# Nanobody design against a Flavobacterium single-stranded DNA-binding protein

Target, single-stranded DNA-binding protein from Flavobacterium: MEIIGRLTADSTVKTIGENRQVLNFSIAMNDSYKPKDGEKKEVTTYVDCSFWRDAKRAQWLKKGAMVQLTGRIGLNAYIDREGNAVARLTFHVNEINILVFAKKEGQPIAVREGMNFVPDVSELPTEDLPF

Starting nanobody, numbered sequentially along the chain: QVQLQESGGGLVQPGGSLRLSCAASGSIDSLSNVGWYRQPPGKQREWVATITSSGRPFYADSVKGRFAISRDNAKNTVYLQMNDLKPEDTAVYYCNAMTYDYASWGQGTQVTVSS

Co-folded model of the target and the binder:
């Protein structure tokens, strides 16, 4: 399966156990349609992505970068702390193809971006299922 | 590994056309994507268009319908056809080739749109 979208924030790298790393990021997939009797509407779908094969890819995966991903779609459903049902689309990434560099990082200097690999700060930890 | 050279820039009047070329020293069939970026005077570099190794094009909203990206693998060259040029299209245009391991940039070519 193939999906295309833009990163909503800089990717993060998390170490699990001794030497296993996962590259985490979310993409926004934008679409639009025009109802027969209305104005054009825009639809955005968010997908939470994980990539286990190469954490070095994080240097290119910055907010606003456009990526083409191959892999497997999934669904994570749970009850949050307030008792609300929550569902999040997930994507287990097999291959990453960067179509557009992030506007700020159009140059290949992502080594400084190692400082940007802080733990995921996007939302409250309740969405993560860490150990 | 891959070296890139842009050409085709110049001075053109509003409403005019230019075709930029990005020639690669290696085979661009081995490249994932080739993109065009531009840096307007006093502004940050911005994305213009990308063509994938399979020839699928993508465009920034500001150039859709006016610019067309294409590739000729036999010549190891990617083109940017720019039509209906406007003063805000004035910039240095850079091509970029992206692989799994690195990105290569050209030297840039100046495009100036003025009356």
């Amino acid at each position: 399966m193939e999906i295309i979208g833009r990163l909503t924030a800089d990717s993060t790298v998390k170490t699990i156990g001794e030497n296993r790393q996962v590259l985490n990021f979310s993409i926004a997939m934008n679409d639009s349609y025009k109802p027969k009797d209305g104005e054009k509407k825009e639809v955005t779908t968010y997908v939470d992505c994980s990539f286990w094969r190469d954490a070095k890819r994080a240097q290119w995966l910055k907010k606003g970068a456009m990526v083409q991903l191959t892999g497997r779609i999934g669904l994570n459903a749970y009850i949050d702390r307030e008792g609300n049902a929550v569902a999040r689309l997930t994507f287990h990434v097999n291959e990453i193809n960067i179509l557009v560099f992030a506007k700020k990082e159009g140059q290949p200097i992502a080594v400084r971006e190692g400082m940007n690999f802080v733990p995921d700060v996007s939302e409250l930890p309740t969405e993560d299922l860490p150990f | 590994q891959v070296q890139l050279q842009e050409s085709g820039g110049g001075l053109v009047q509003p409403g005019g056309s230019l075709r930029l070329s990005c020639a690669a020293s290696g085979s661009i069939d081995s490249l994932s994507n080739v993109g065009w970026y531009r840096q307007p005077p006093g502004k940050q570099r911005e994305w213009v268009a990308t063509i994938t190794s399979s020839g699928r094009p993508f465009y920034a909203d500001s150039v859709k319908g006016r610019f067309a990206i294409s590739r000729d693998n036999a010549k190891n060259t990617v083109y940017l056809q720019m039509n209906d040029l406007k003063p805000e299209d004035t910039a240095v245009y850079y091509c970029n080739a992206m692989t799994y391991d690195y990105a290569s940039w050209g030297q840039g070519t100046q495009v100036t749109v003025s009356s």

All structures and binding effects described here were computed, and none was measured.

## 1. Thr50→Met and Tyr100→Leu

In the starting binder, Thr50 of CDR2 hydrogen-bonded to the backbone of target Leu99, and Tyr100 of CDR3 lay against target Arg57. Replacing both was predicted to be strongly deleterious.

The mutant had no reliable pose. Methionine lacks threonine's hydroxyl and leucine lacks tyrosine's ring, so either loss could have mattered. The starting design remained the running best.

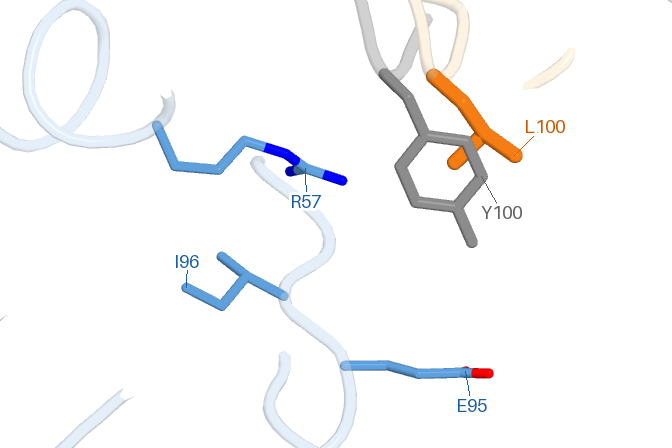
Tyr100→Leu overlaid on the earlier pose near target Arg57 and Ile96, with the old side chain gray, the new one orange and target residues blue. Only one of the repeated predictions is pictured each time, with dashes for its possible hydrogen bonds; the text counts only contacts that most of the models share.

## 2. Ser32→Lys and Ala103→Leu

Ser32 of CDR1 only grazed target Asn97, while Ala103 of CDR3 rested on target Phe101. Predicted affinity rose sharply, and this mutant became the running best.

Leu103 reached both Trp60 and Phe101 of the target, whereas Lys32 found no lasting partner. Binder Met98 also gained contact with Trp60, and binder Arg45 with target Gln107. Fuller hydrophobic coverage of the aromatic rings was the likely reason, although the changes were not tested separately.

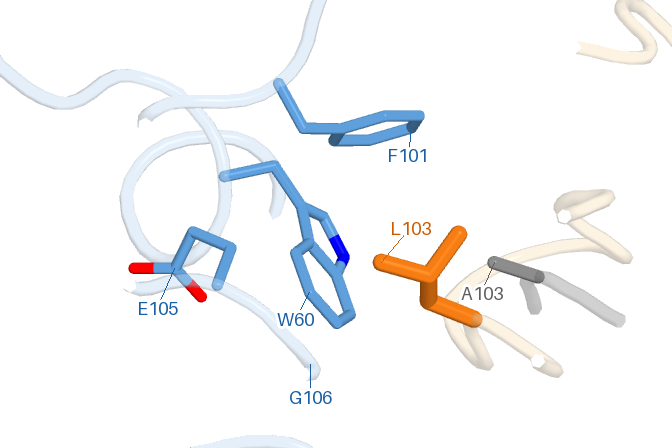
Ala103→Leu beside target Trp60 and Phe101.

## 3. Phe58→Gly and Asp101→Arg

Phe58 of CDR2 covered target Ile4 and Leu99, and Asp101 of CDR3 brushed target Gln59 and Trp60. The pair caused a large fall in predicted affinity.

No dependable pose emerged. Glycine probably left a hydrophobic patch uncovered, but the charge reversal at binder position 101 may also have contributed.

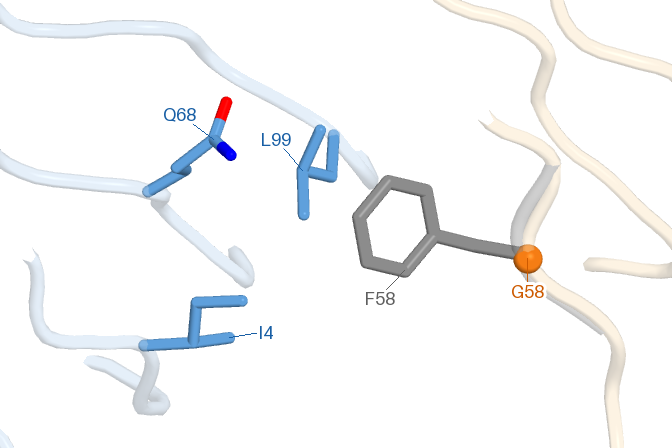
Phe58→Gly overlaid on the earlier pose near target Ile4, Gln68 and Leu99.

## 4. Met98→Leu

Met98 of CDR3 sat against target Trp60 and Phe101. This single change was predicted to be beneficial and was carried forward.

Leu98 touched the same rings, so the contacts alone did not explain the gain. A branched, less flexible side chain may have fitted them at a lower entropic cost.

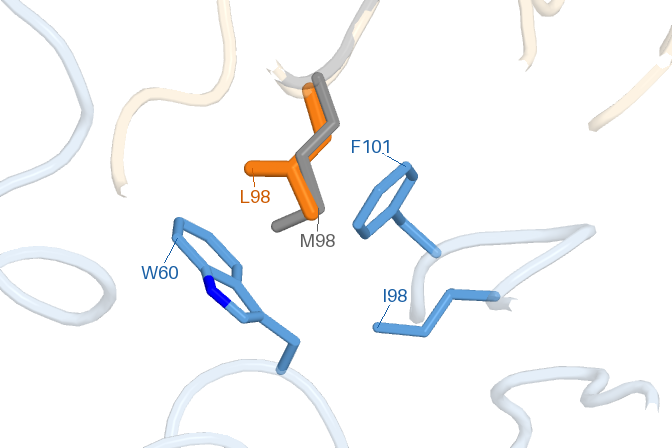
Met98→Leu near target Trp60, Ile98 and Phe101, with the old binder overlaid on the new pose.

## 5. Thr52→Ser and Leu98→Arg

Thr52 of CDR2 lightly touched target Asn97 and Leu99, while binder Leu98 met target Trp60 and Phe101. Predicted affinity fell steeply.

The mutant could not be placed with confidence. Putting a charge into a hydrophobic site near target Arg57 seemed a likelier cause than removing threonine's methyl group, though neither change was isolated.

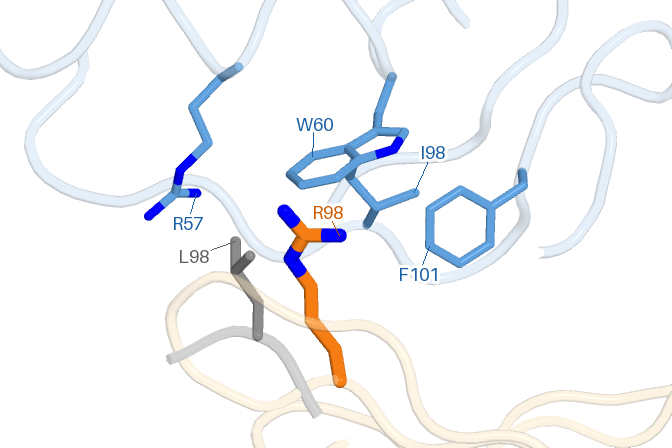
Leu98→Arg among target Arg57, Trp60, Ile98 and Phe101.

## 6. Thr50→Lys

Binder Thr50 both nestled against target Leu99 and hydrogen-bonded to its backbone. Lysine here was predicted to be strongly deleterious.

This change alone left the pose uncertain. Together with the earlier methionine mutant, it suggested a tight site suited to a short hydroxyl-bearing residue, with little room for a long side chain.

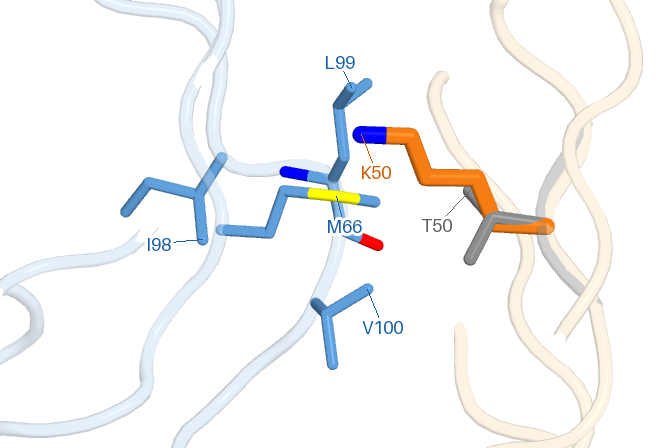
Thr50→Lys overlaid on the earlier pose near target Met66, Leu99 and Val100.

## 7. Asn33→Thr, Thr52→Leu and Tyr102→Glu

Asn33 of CDR1 hydrogen-bonded to target Asn97 and the backbone of target Ile98. Binder Thr52 skimmed target Asn97 and Leu99, and Tyr102 of CDR3 had no stable contact. The combination was predicted to be neutral, leaving the running best unchanged.

In a shifted pose, Thr33 kept only faint contacts, Leu52 settled against Asn97, and Glu102 grazed target Trp60. Better packing may have offset the lost hydrogen bonds.

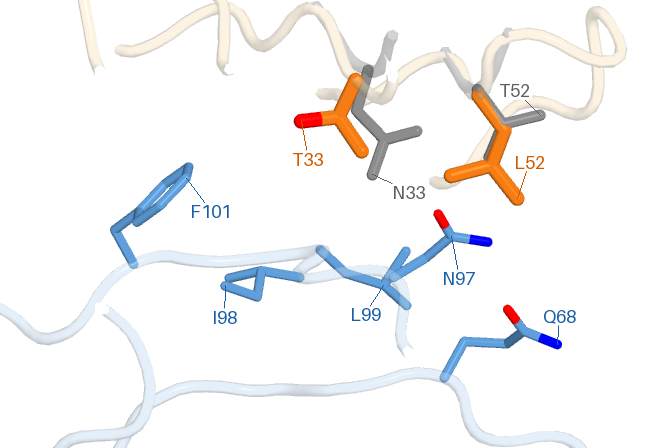
Asn33→Thr and Thr52→Leu near target Asn97, Ile98 and Leu99, with the old binder overlaid on the new pose.

## 8. Asn96→Asp and Leu103→Ile

In CDR3, Asn96 was marginally in contact with target Phe101, and Leu103 leaned on target Trp60 and Phe101. Predicted affinity dropped substantially.

The pose moved, yet both new residues kept the same partners, so the contacts offered no clear explanation. A poorly solvated aspartate or isoleucine's different branching could have been responsible.

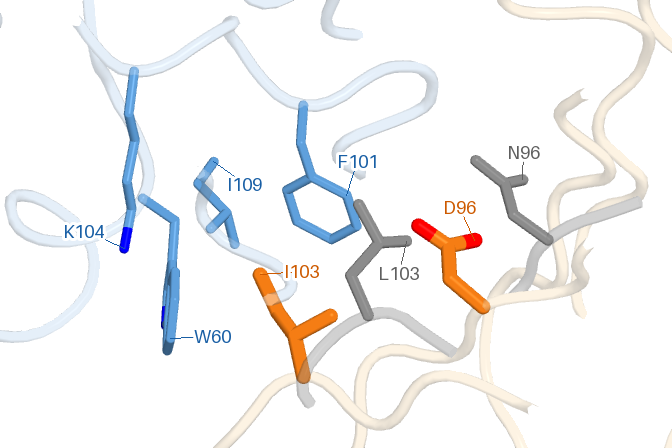
Leu103→Ile and Asn96→Asp near target Trp60 and Phe101.

## 9. Asn33→Thr, Thr52→Leu and Leu98→Phe

Binder Asn33 hydrogen-bonded to target Asn97 and Ile98, binder Thr52 lay at the edge of target Asn97 and Leu99, and binder Leu98 contacted target Trp60 and Phe101. Predicted affinity rose, making this mutant the running best.

The pose shifted, and Phe98 added target Ile98 to the aromatic contacts. Leu52 rested on Asn97, while Thr33 gave up the hydrogen bonds. Binder Trp47 gained a hydrogen bond to the backbone of target Leu99, binder Tyr100 met target Arg57 and bonded through its backbone to Trp60, and binder Phe58 left target Ile4.

A larger ring filling the hydrophobic site was a plausible reason. Mutant 7 shared the other two changes but also carried Glu102, so it did not isolate Phe98.

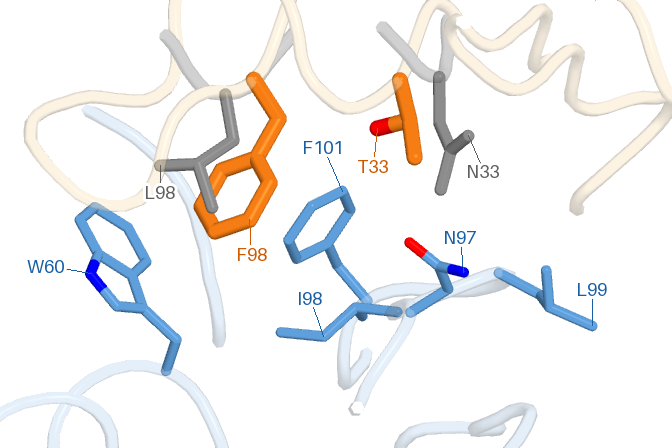
Leu98→Phe and Asn33→Thr near target Trp60, Asn97, Ile98 and Phe101.

## 10. Thr33→Trp, Phe98→Tyr and Tyr100→Trp

Binder Thr33 brushed target Ile98 and Phe101, and binder Phe98 contacted both along with target Trp60. Binder Tyr100 lay against target Arg57 and Trp60, with hydrogen bonds to Trp60 and the backbone of target Ile96. These enlargements were predicted to be highly deleterious.

Trp33 bonded to target Asn97, and Trp100 spread onto Ile96 and Ile98. However, Tyr98 bonded to the Ile98 backbone and lost Trp60 and Phe101. The pose shifted, and binder Tyr37 lost its hydrogen bond to the Phe101 backbone. The new contacts apparently did not compensate for disturbed aromatic packing.

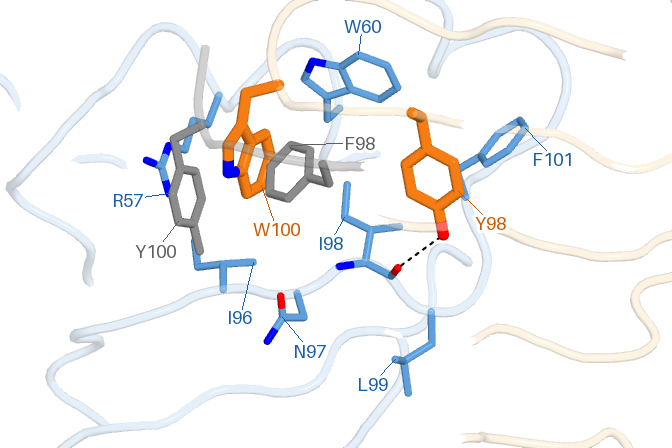
Tyr100→Trp and Phe98→Tyr near target Arg57, Trp60, Ile98 and Phe101.

## 11. Phe58→Ile, Tyr100→Val and Tyr102→Phe

Binder Phe58 rested on target Leu99, binder Tyr100 engaged target Arg57, Trp60 and Ile96, and binder Tyr102 just reached Trp60. The mutant suffered a large loss of predicted affinity.

No trustworthy pose was found. Exchanging interface rings for smaller, β-branched side chains may have spoiled the fit, but no single change could be blamed.

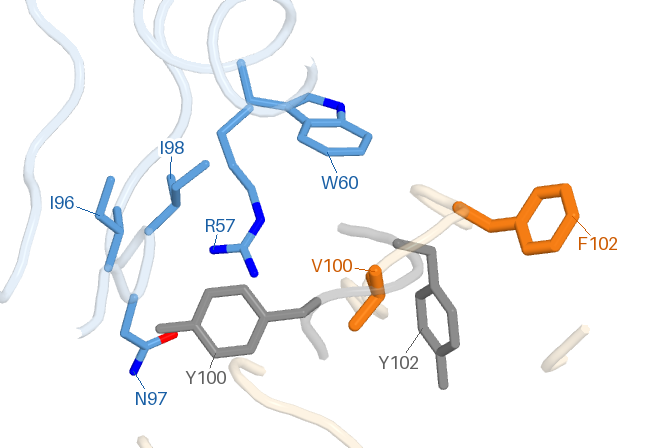
Tyr100→Val and Tyr102→Phe near target Arg57, Trp60 and Ile96.

## 12. Leu52→Lys

Binder Leu52 lay against target Asn97. The change was predicted to be deleterious.

Lys52 kept that contact and added a hydrogen bond to target Gln68, while the pose moved and binder Phe58 regained target Ile4. The added contacts did not account for the decline. Desolvating a charge may have cost more than the hydrogen bond returned.

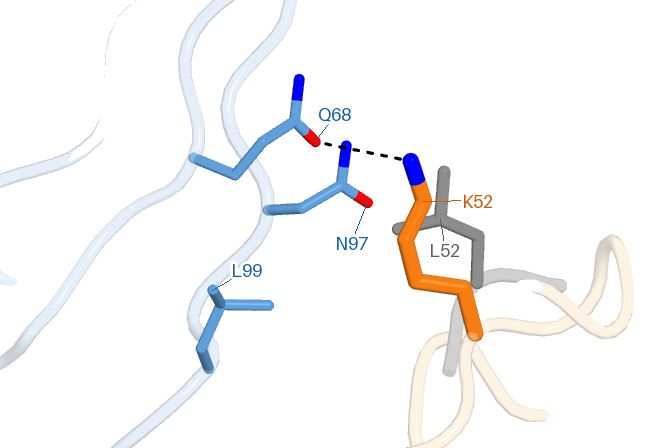
Leu52→Lys near target Gln68, Asn97 and Leu99.

## 13. Tyr100→Gln

Binder Tyr100 contacted target Arg57 and hydrogen-bonded to target Trp60 and Ile96. Predicted affinity stayed about level, and the running best was retained.

Gln100 made no persistent contact, but the pose shifted and binder Phe58 again reached target Ile4. Either that compensated, or the tyrosine contributed less than its contacts implied.

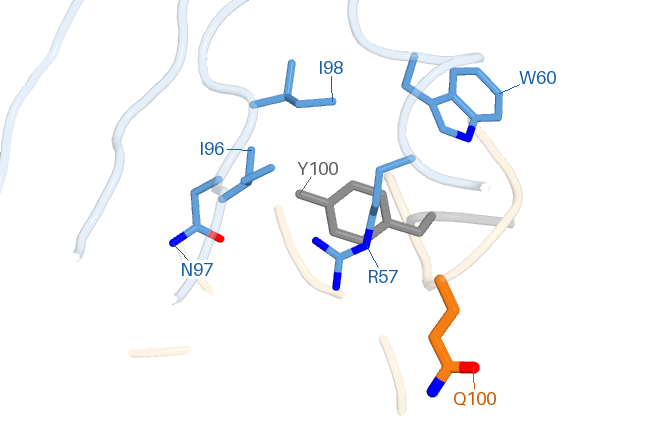
Tyr100→Gln near target Arg57, Trp60 and Ile96.

## 14. Arg56→Tyr, Phe58→Leu and Phe98→Leu

Arg56 of CDR2 formed a salt bridge with target Glu2. Binder Phe58 touched target Leu99, and binder Phe98 touched target Trp60, Ile98 and Phe101. Together, the changes were predicted to be strongly deleterious.

Tyr56 found no steady partner, Leu58 kept Leu99, and Leu98 lost Ile98. In the altered pose, binder Trp47 lost target Met66 and its hydrogen bond to Leu99. Binder Leu52 moved from target Asn97 to Leu99, and binder Thr33 bonded to the Ile98 backbone. Leucine had served at position 98 before, so the lost salt bridge and the smaller residue 58 were the stronger suspects.

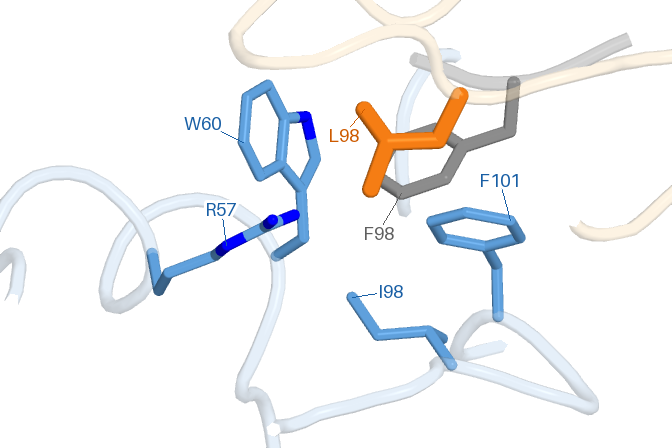
Phe98→Leu near target Trp60, Ile98 and Phe101.

## 15. Lys32→Ile, Thr50→Asn and Tyr100→Ser

Binder Lys32 had no lasting contact, binder Thr50 held target Leu99 through packing and a hydrogen bond, and binder Tyr100 met target Arg57, Trp60 and Ile96. Predicted affinity fell sharply.

The pose could not be established. Since position 100 had tolerated glutamine and every mutant lacking Thr50 fared badly, Asn50 was the likeliest cause, though it was not tested alone.

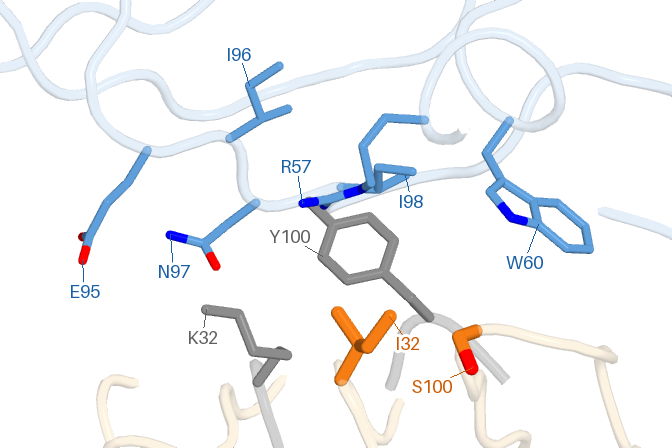
Tyr100→Ser and Lys32→Ile, with target Arg57, Trp60, Ile96 and Asn97.

## The final design

Mutant 9 was the best overall, with a confidently modelled interface and far stronger predicted binding than the start. It carried Ser32→Lys, Asn33→Thr, Thr52→Leu, Met98→Phe and Ala103→Leu.

Final sequence: QVQLQESGGGLVQPGGSLRLSCAASGSIDSLKTVGWYRQPPGKQREWVATILSSGRPFYADSVKGRFAISRDNAKNTVYLQMNDLKPEDTAVYYCNAFTYDYLSWGQGTQVTVSS

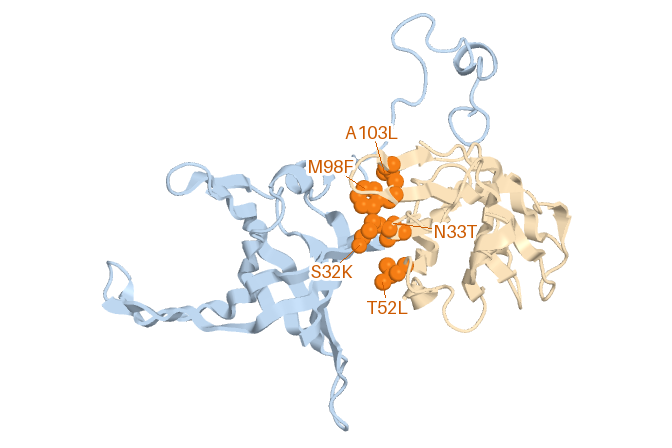
The final complex, with the target pale blue, the binder pale orange and side chains that differ from the start as orange spheres.

## What this target wants from a binder

The predictions favored hydrophobic coverage of target Trp60, Ile98 and Phe101, supplied by Phe at binder position 98 and Leu at 103. Along the target strand at Leu99, they favored the short, hydrogen-bonding Thr50, with Phe58 alongside and Leu52 against target Asn97. Binder Arg56 paired with target Glu2, while framework Tyr37 and Trp47 supplied hydrogen bonds to the target backbone. Support for Arg56, Phe58 and Leu103 came only from combined changes. Binder position 100 was more permissive, accepting Tyr or Gln.

The predictions disfavored replacing Thr50 and placing lysine at 52. With less certainty, they also disfavored charged or hydroxyl-bearing side chains at 98, smaller residues at 58, and enlarging several interface residues at once. Extra hydrogen bonds did not by themselves raise predicted affinity, and the designs that advanced all kept snug nonpolar contact with target Trp60 and Phe101.